Researcher: The target is a bacterial TfoX N-terminal domain-containing protein. What is its site like?

Modeller: It spans strands and loops rich in methionine, with aromatic and basic residues alongside. Every structure and binding effect here is computed, not measured.

Researcher: The target sequence is: MPINEKLNDRVREALAELPHVEEKYMFGGVCYMVNDKMCVGVVGDQLMCRVGEENLEAVQERPGCEQMQMNGRPMKAYVLVSEQGMLTNSDFHFWIDTCLAFNPHAKAAAKRKAK

The starting nanobody is: EVQLVESGGGLVQPGGSLTLSCAASGFTFSSYGMAWYRQAPGKKRELVAGIDVGGGAQYMDSVKGRFTISRDNAKNSVYLQMNSLRAEDTAVYYCARELDPDAPFFFEIDSWGQGTLVTVSS

Co-folded model of the target and the binder:
Amino acid sequence: MPINEKLNDRVREALAELPHVEEKYMFGGVCYMVNDKMCVGVVGDQLMCRVGEENLEAVQERPGCEQMQMNGRPMKAYVLVSEQGMLTNSDFHFWIDTCLAFNPHAKAAAKRKAK
Amino acid sequence: EVQLVESGGGLVQPGGSLTLSCAASGFTFSSYGMAWYRQAPGKKRELVAGIDVGGGAQYMDSVKGRFTISRDNAKNSVYLQMNSLRAEDTAVYYCARELDPDAPFFFEIDSWGQGTLVTVSS
Repeated sequence: MPINEKLNDRVREALAELPHVEEKYMFGGVCYMVNDKMCVGVVGDQLMCRVGEENLEAVQERPGCEQMQMNGRPMKAYVLVSEQGMLTNSDFHFWIDTCLAFNPHAKAAAKRKAK
Repeated sequence: EVQLVESGGGLVQPGGSLTLSCAASGFTFSSYGMAWYRQAPGKKRELVAGIDVGGGAQYMDSVKGRFTISRDNAKNSVYLQMNSLRAEDTAVYYCARELDPDAPFFFEIDSWGQGTLVTVSS
């Protein structure tokens, strides 16, 4: 499914001032890596948010928020946010800020081998 | 501790085939998604294919239809069958374990193998 390019542009703009952001295009979406850790992404018309396992219950009740599922299995640290959860600019930035707040606490991927 | 050991790399002619294998140890293999990455000289390490715990496979467009990833949980092994090889497939291929077994898209890796060199050359 094609991603929502307007939403993707909003995400890119929201992260534009950060020093270590990388876009990774994958099947079904785009993922924004912040400091080499998955932070936020776009899947179809939805924002994919890495909120952390501890925060999941706190944000699950918000409009347009669903726990992300992968091949029918719920993912412990991720939610998908539909347009209903991003009706205002303030709603959109709540999700961006939530992802950025969790990002320093995410487990780091294995360091790439030099050379 | 986690160990991933690749084998099966070598020199092949364009149009040829190779099978890469990765033997895993030190963890519950059946509980993790696995991936193959590759790195050509002067290029970033890139995802080639991934396979989740249920056997669902995903492929980058550049290899779709030519490469097949598979796993054998009884042998703690993941494989990459590479057919119709091209010069641009020349790279060091790495076996990788996904950091979060429920993470999408195989792009967060917590363990890497040492790599096996594949050279496609006439």

Numbering is sequential along each chain. In the nanobody's CDR3, Asp102 grazes target Arg73 and Met75, while Pro104 rests on target Met68 and Met70. Asp102Gly + Pro104Leu would impair recognition. True?

Modeller: True, as predicted, so the starting design remains the parent, the best so far. No reliable pose emerges; both substitutions may loosen the loop.

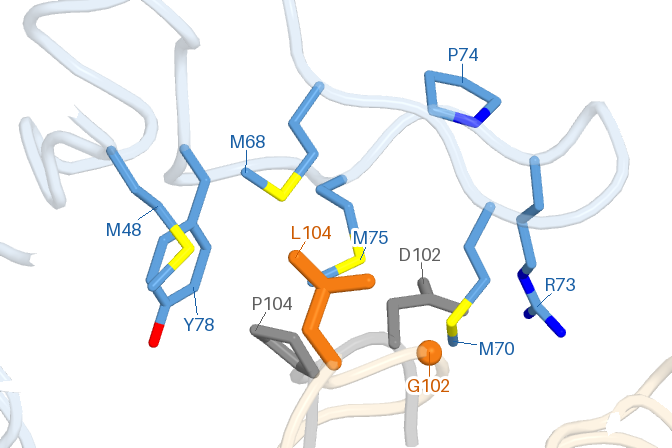
Asp102Gly + Pro104Leu near target Met68, Met70 and Arg73, with old side chains gray, new ones orange and target residues blue. Here and below, any dashes link polar atoms that lie close in one sampled model; the discussion ignores those that don't recur across predictions.

Researcher: CDR3's Phe105 lies against target Phe27, Cys31 and Met48. True or false: Phe105Pro changes binding very little.

Modeller: False; predicted binding deteriorates. The pose becomes uncertain, perhaps because proline covers less of that hydrophobic patch.

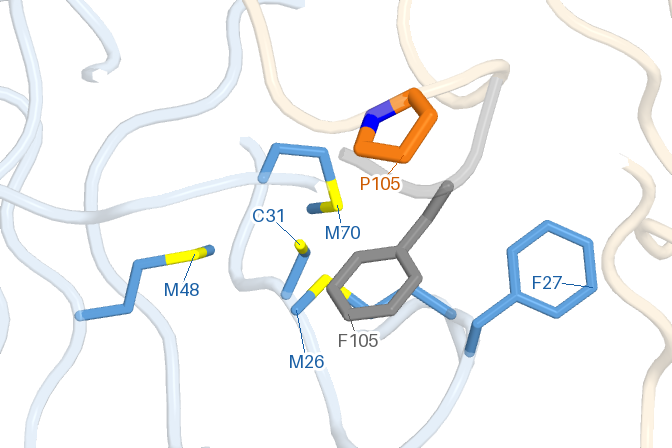
Phe105Pro beside target Phe27, Cys31 and Met48.

Researcher: CDR2's Ala57 has no stable target contact. Does Ala57Gly strengthen binding?

Modeller: No, modelled binding stays roughly where it was, and the parent stands. Glycine makes no lasting contact either, though binder Phe106 now meets target Phe27.

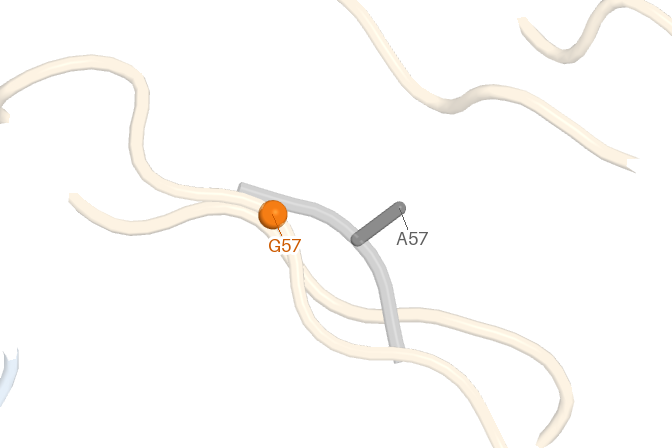
Ala57Gly, with no target residue close enough to draw.

Researcher: Is binding gained or reduced with Asp102Ile, replacing the aspartate that brushes target Arg73 and Met75?

Modeller: Reduced, in the prediction, with no dependable pose. A negative charge may suit that arginine's neighbourhood better.

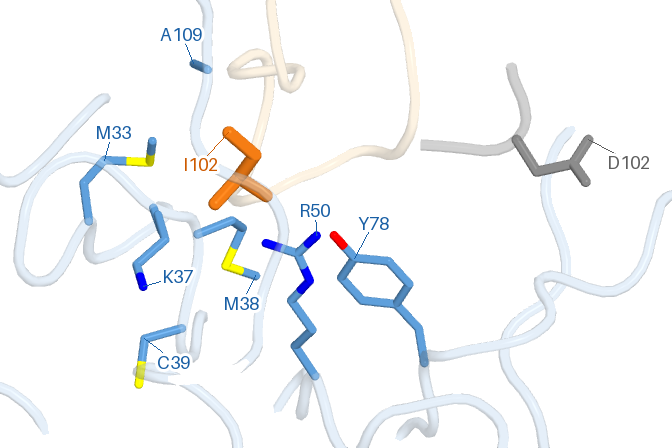
Asp102Ile laid onto the parent's pose, near target Met38, Arg50 and Tyr78.

Researcher: CDR2's Val53 skims target Arg73, and binder Phe105 covers the hydrophobic patch. Is Val53Ile + Phe105Pro likely to hurt the interaction?

Modeller: Yes, it is predicted to hurt. The variant cannot be placed reliably, and isoleucine apparently fails to compensate for the missing ring.

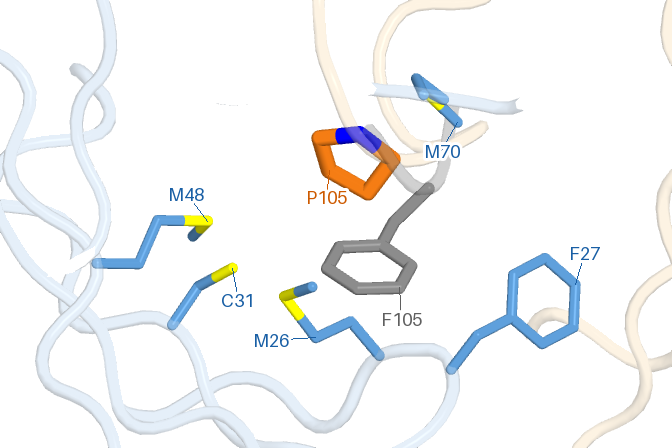
Phe105Pro from this pair, near target Phe27, Cys31 and Met48.

Researcher: Binder Val53 and CDR3's Ala103 lightly touch target Arg73 and Met75, respectively. Could Val53Trp + Ala103Phe boost binding?

Modeller: No, computed binding falls. No clear pose forms; either aromatic could crowd the interface.

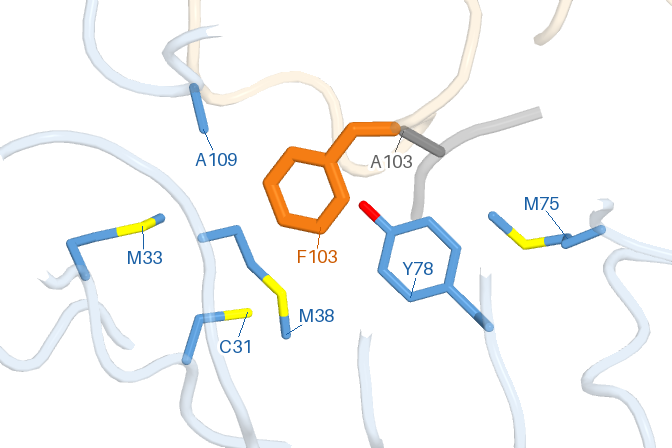
Ala103Phe near target Met38, Met75 and Tyr78.

Researcher: CDR3's Ser111 lacks a steady target partner. Ser111Glu would impair recognition. True?

Modeller: Not true; predicted recognition holds steady, and the parent is kept. Glutamate finds no consistent partner either, which probably explains the tolerance.

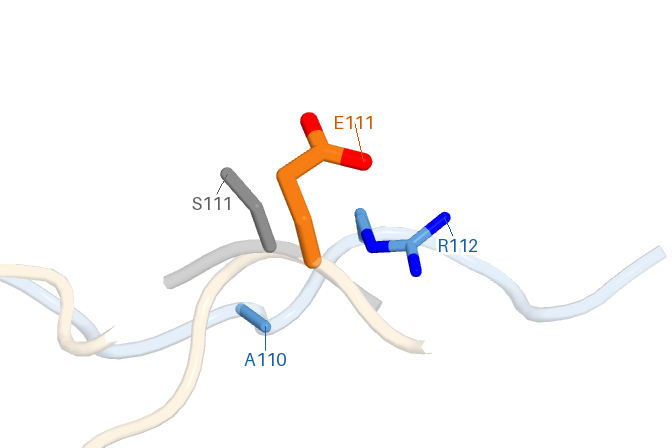
Ser111Glu near target Ala110 and Arg112.

Researcher: CDR2's Asp52 hydrogen-bonds to target Asn71, and CDR3's Asp110 grazes target Ala110. True or false: Asp52Glu + Asp110Glu changes little.

Modeller: False; modelled binding deteriorates, leaving the pose unresolved. Both charges are preserved, so extra length may be the problem, possibly at that hydrogen bond.

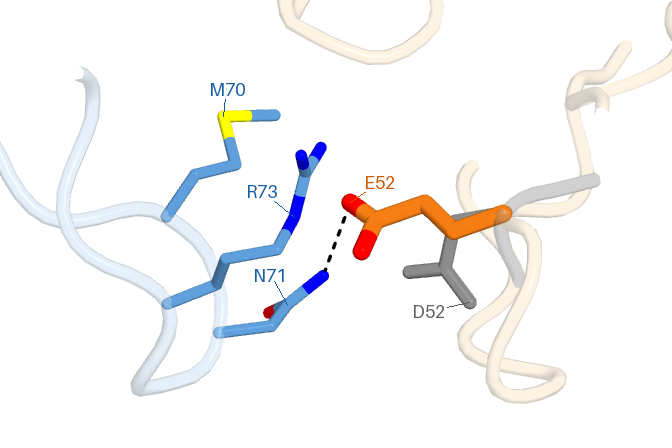
Asp52Glu near target Met70, Asn71 and Arg73.

Researcher: Does Asp102Pro, at the light contact with target Arg73 and Met75, strengthen the hold?

Modeller: No, predicted binding weakens, without a trustworthy pose. Glycine, isoleucine and proline all remove the carboxylate, suggesting it helps through charge or loop shape.

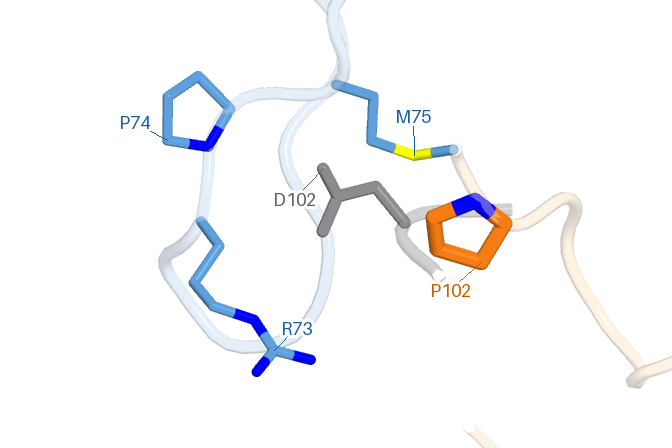
Asp102Pro laid onto the parent's pose, near target Arg73, Pro74 and Met75.

Researcher: CDR2's Gln58 leans on target Phe27. Is binding gained or reduced with Gln58Tyr?

Modeller: Reduced, by computation, and the placement is uncertain. Aromatic rings can stack, but tyrosine may not fit here.

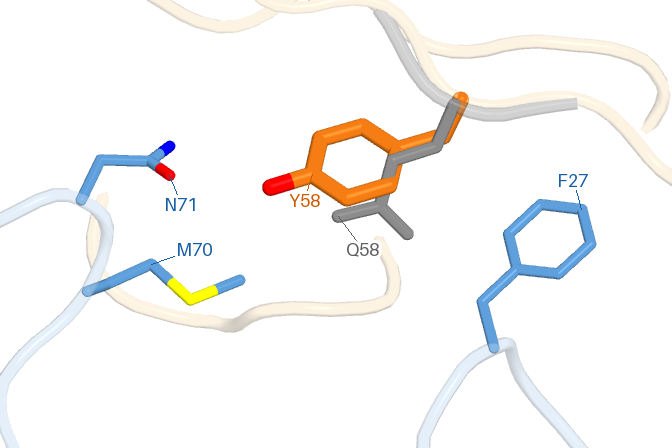
Gln58Tyr laid onto the parent's pose, near target Phe27, Met70 and Asn71.

Researcher: In CDR3, Phe105 contacts target Phe27, Cys31 and Met48, and Phe107 contacts target Met26, Cys31 and Met38. Would Phe105Pro + Phe107Val hurt?

Modeller: No, it is predicted to help, and this variant becomes the parent. Pro105 meets target Met70. Val107 nestles against target Met26, Cys31 and Met33, its backbone hydrogen-bonding to target Lys24. The binder's framework joins in, with Tyr37 bonding to that lysine and Met60 reaching target Tyr25, although binder Asp52 loses its hydrogen bond. Since Pro105 alone was unfavourable, the smaller valine may let the loop settle differently. Valine's effect without proline is unknown.

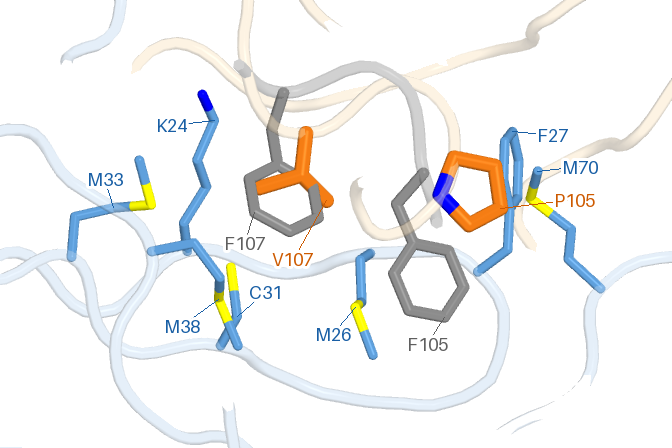
Phe105Pro + Phe107Val among target Lys24, Met26, Cys31, Met33 and Met70.

Researcher: CDR3's Glu108 forms a salt bridge with target Arg50 and hydrogen-bonds to the backbone of target Met38. Could Glu108Asn boost binding?

Modeller: No, predicted binding drops sharply, with no credible pose. Shorter and neutral, asparagine cannot form the salt bridge and probably misses the backbone too.

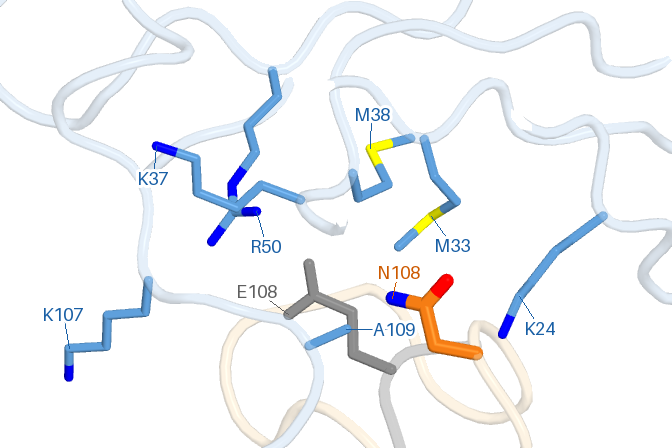
Glu108Asn near target Met38, Arg50 and Ala109.

Researcher: Binder Ala103 now brushes target Met70, Met75 and Tyr78. Ala103Gly would impair recognition. True?

Modeller: Not true; modelled recognition improves, and glycine is carried forward. It only skims target Met75 and Tyr78, but binder Asp102 gains contact with target Lys76, and binder Pro104 with target Met26 and Cys31. Glycine's backbone freedom may help its neighbours fit.

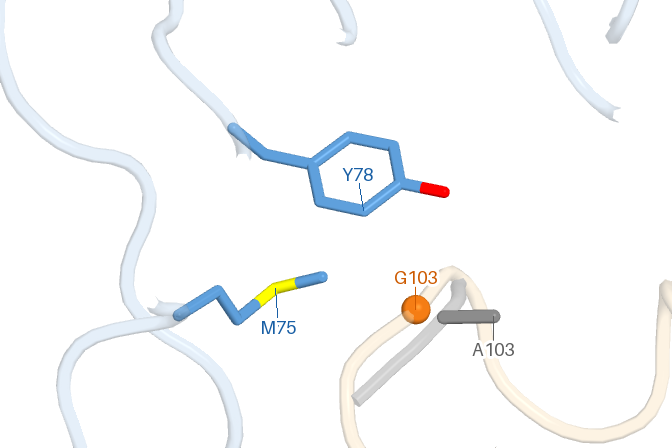
Ala103Gly beside target Met75 and Tyr78.

Researcher: Binder Val107 bonds to target Lys24 amid hydrophobic contacts, while binder Asp110 grazes target Ala110. True or false: Val107Pro + Asp110Glu changes little.

Modeller: False; computed binding deteriorates greatly, and no pose is convincing. Proline restricts the backbone and lacks an amide hydrogen, which could disrupt that bond, but glutamate may contribute.

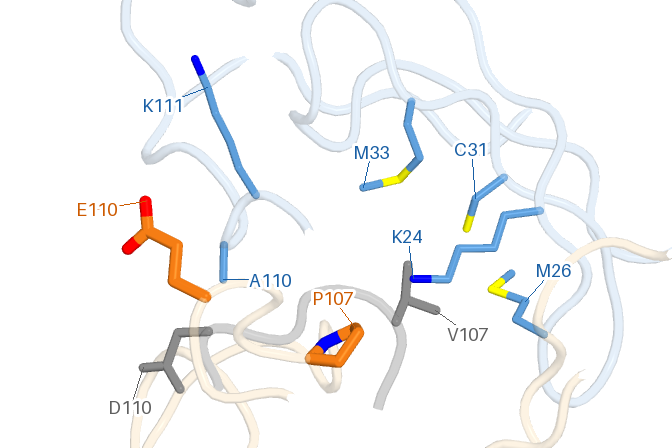
Val107Pro + Asp110Glu laid onto the parent's pose, near target Lys24, Met26 and Ala110.

Researcher: Binder Gly103 just reaches target Met75 and Tyr78. Does Gly103Lys strengthen binding?

Modeller: No, predicted binding gets much weaker, with no settled pose. Lysine may bring unwelcome bulk and positive charge near target Arg50.

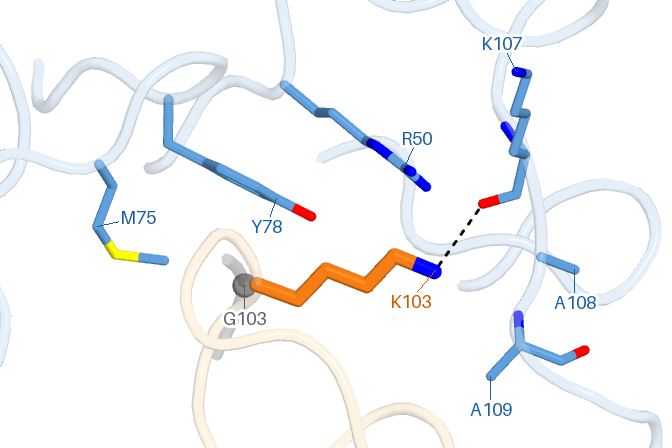
Gly103Lys near target Arg50, Met75 and Tyr78.

Researcher: Binder Ala57 still lacks a steady contact, and CDR3's Phe106 rests on target Phe27. Is binding gained or reduced with Ala57Gly + Phe106Gly?

Modeller: Gained, as modelled, making this the parent. Gly106 hardly touches target Phe27, but framework Leu47 meets target Met26, and binder Asp52 regains its bond to target Asn71. Binder Pro104 trades target Met26, Cys31 and Met38 for Met75. Ala57Gly was neutral earlier, hinting that losing the ring lets the loop reseat, though neither substitution is isolated in this parent.

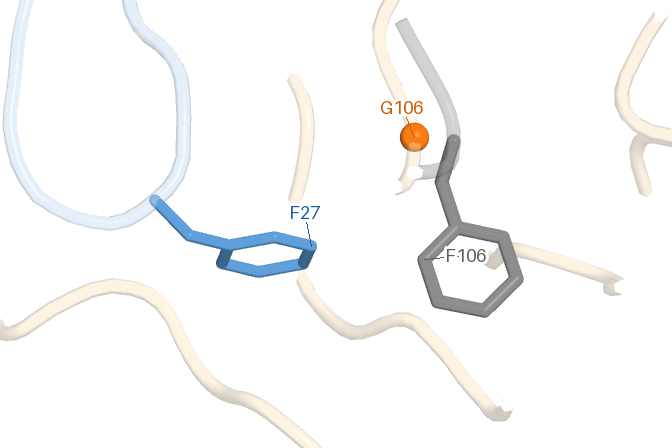
Phe106Gly beside target Phe27.

Researcher: Is Gly103Arg, where glycine skims target Met75 and Tyr78, likely to hurt?

Modeller: Yes, it is expected to hurt, so glycine stays. Arginine hydrogen-bonds to the backbone of target Lys107, and binder Asp102 gains a salt bridge with target Arg73. However, the new charge sits near target Arg50, and binder Val107 loses target Met38. Repulsion and bulk plausibly outweigh the gains, consistent with the lysine variant.

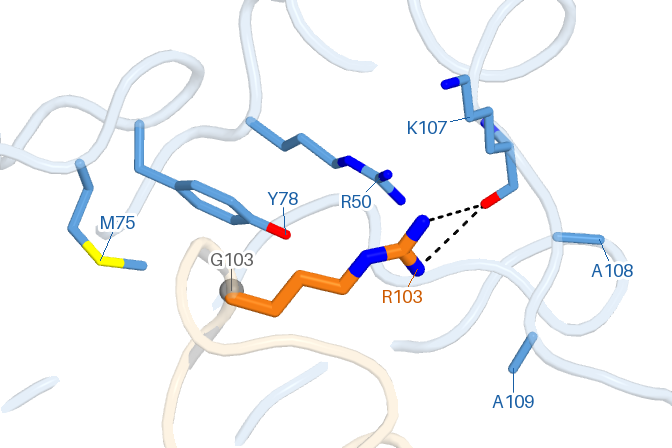
Gly103Arg near target Arg50, Tyr78 and Lys107.

Researcher: Binder Gln58 contacts target Phe27, while binder Val107 engages target Lys24, Met26, Cys31, Met33 and Met38. Could Gln58Gly + Val107Phe boost binding?

Modeller: No, predicted binding falls steeply, and the pose is undetermined. Phenylalanine may no longer fit the remodelled loop, or the glutamine's contact may be missed.

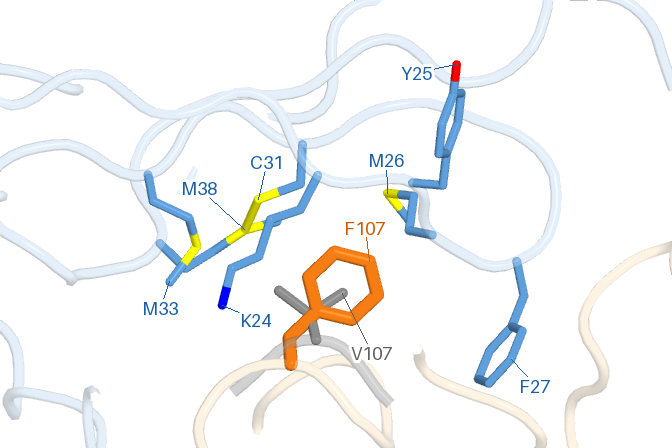
Val107Phe among target Lys24, Met26, Cys31 and Met33.

Researcher: Which design is best overall?

Modeller: The one carrying Ala57Gly + Ala103Gly + Phe105Pro + Phe106Gly + Phe107Val. Its predicted binding is far better than the starting design's, and its interface is modelled with confidence.

Its sequence is: EVQLVESGGGLVQPGGSLTLSCAASGFTFSSYGMAWYRQAPGKKRELVAGIDVGGGGQYMDSVKGRFTISRDNAKNSVYLQMNSLRAEDTAVYYCARELDPDGPPGVEIDSWGQGTLVTVSS

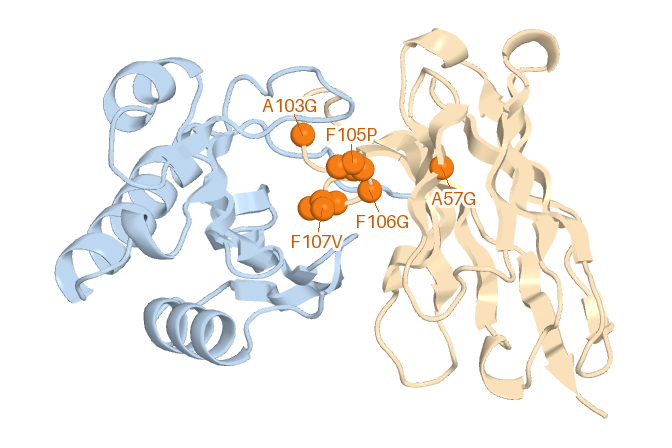
The whole final complex, target pale blue and binder pale orange, with side chains that differ from the start as orange spheres.

Researcher: What does this target want from a binder?

Modeller: The predictions favor compact CDR3 residues against the methionine-rich surface. Pro104 lies on target Met48, Met75 and Tyr78, and Pro105, paired with Val107, on target Phe27 and Met70. That valine covers target Met26, Cys31, Met33 and Met38 while its backbone bonds to target Lys24. Glycines suit binder positions 103 and 106, and position 108 needs a long acidic side chain for target Arg50.

Outside CDR3, the binder's hydrophobic Leu47 and Met60 join Gln58 around target Phe27, while its Tyr37 and Asp52 hydrogen-bond to target Lys24 and Asn71, respectively.

The predictions argue against removing the binder's acids at 102 or 108, placing large positive residues at 103 or tyrosine at 58, and combining Pro105 with Phe107.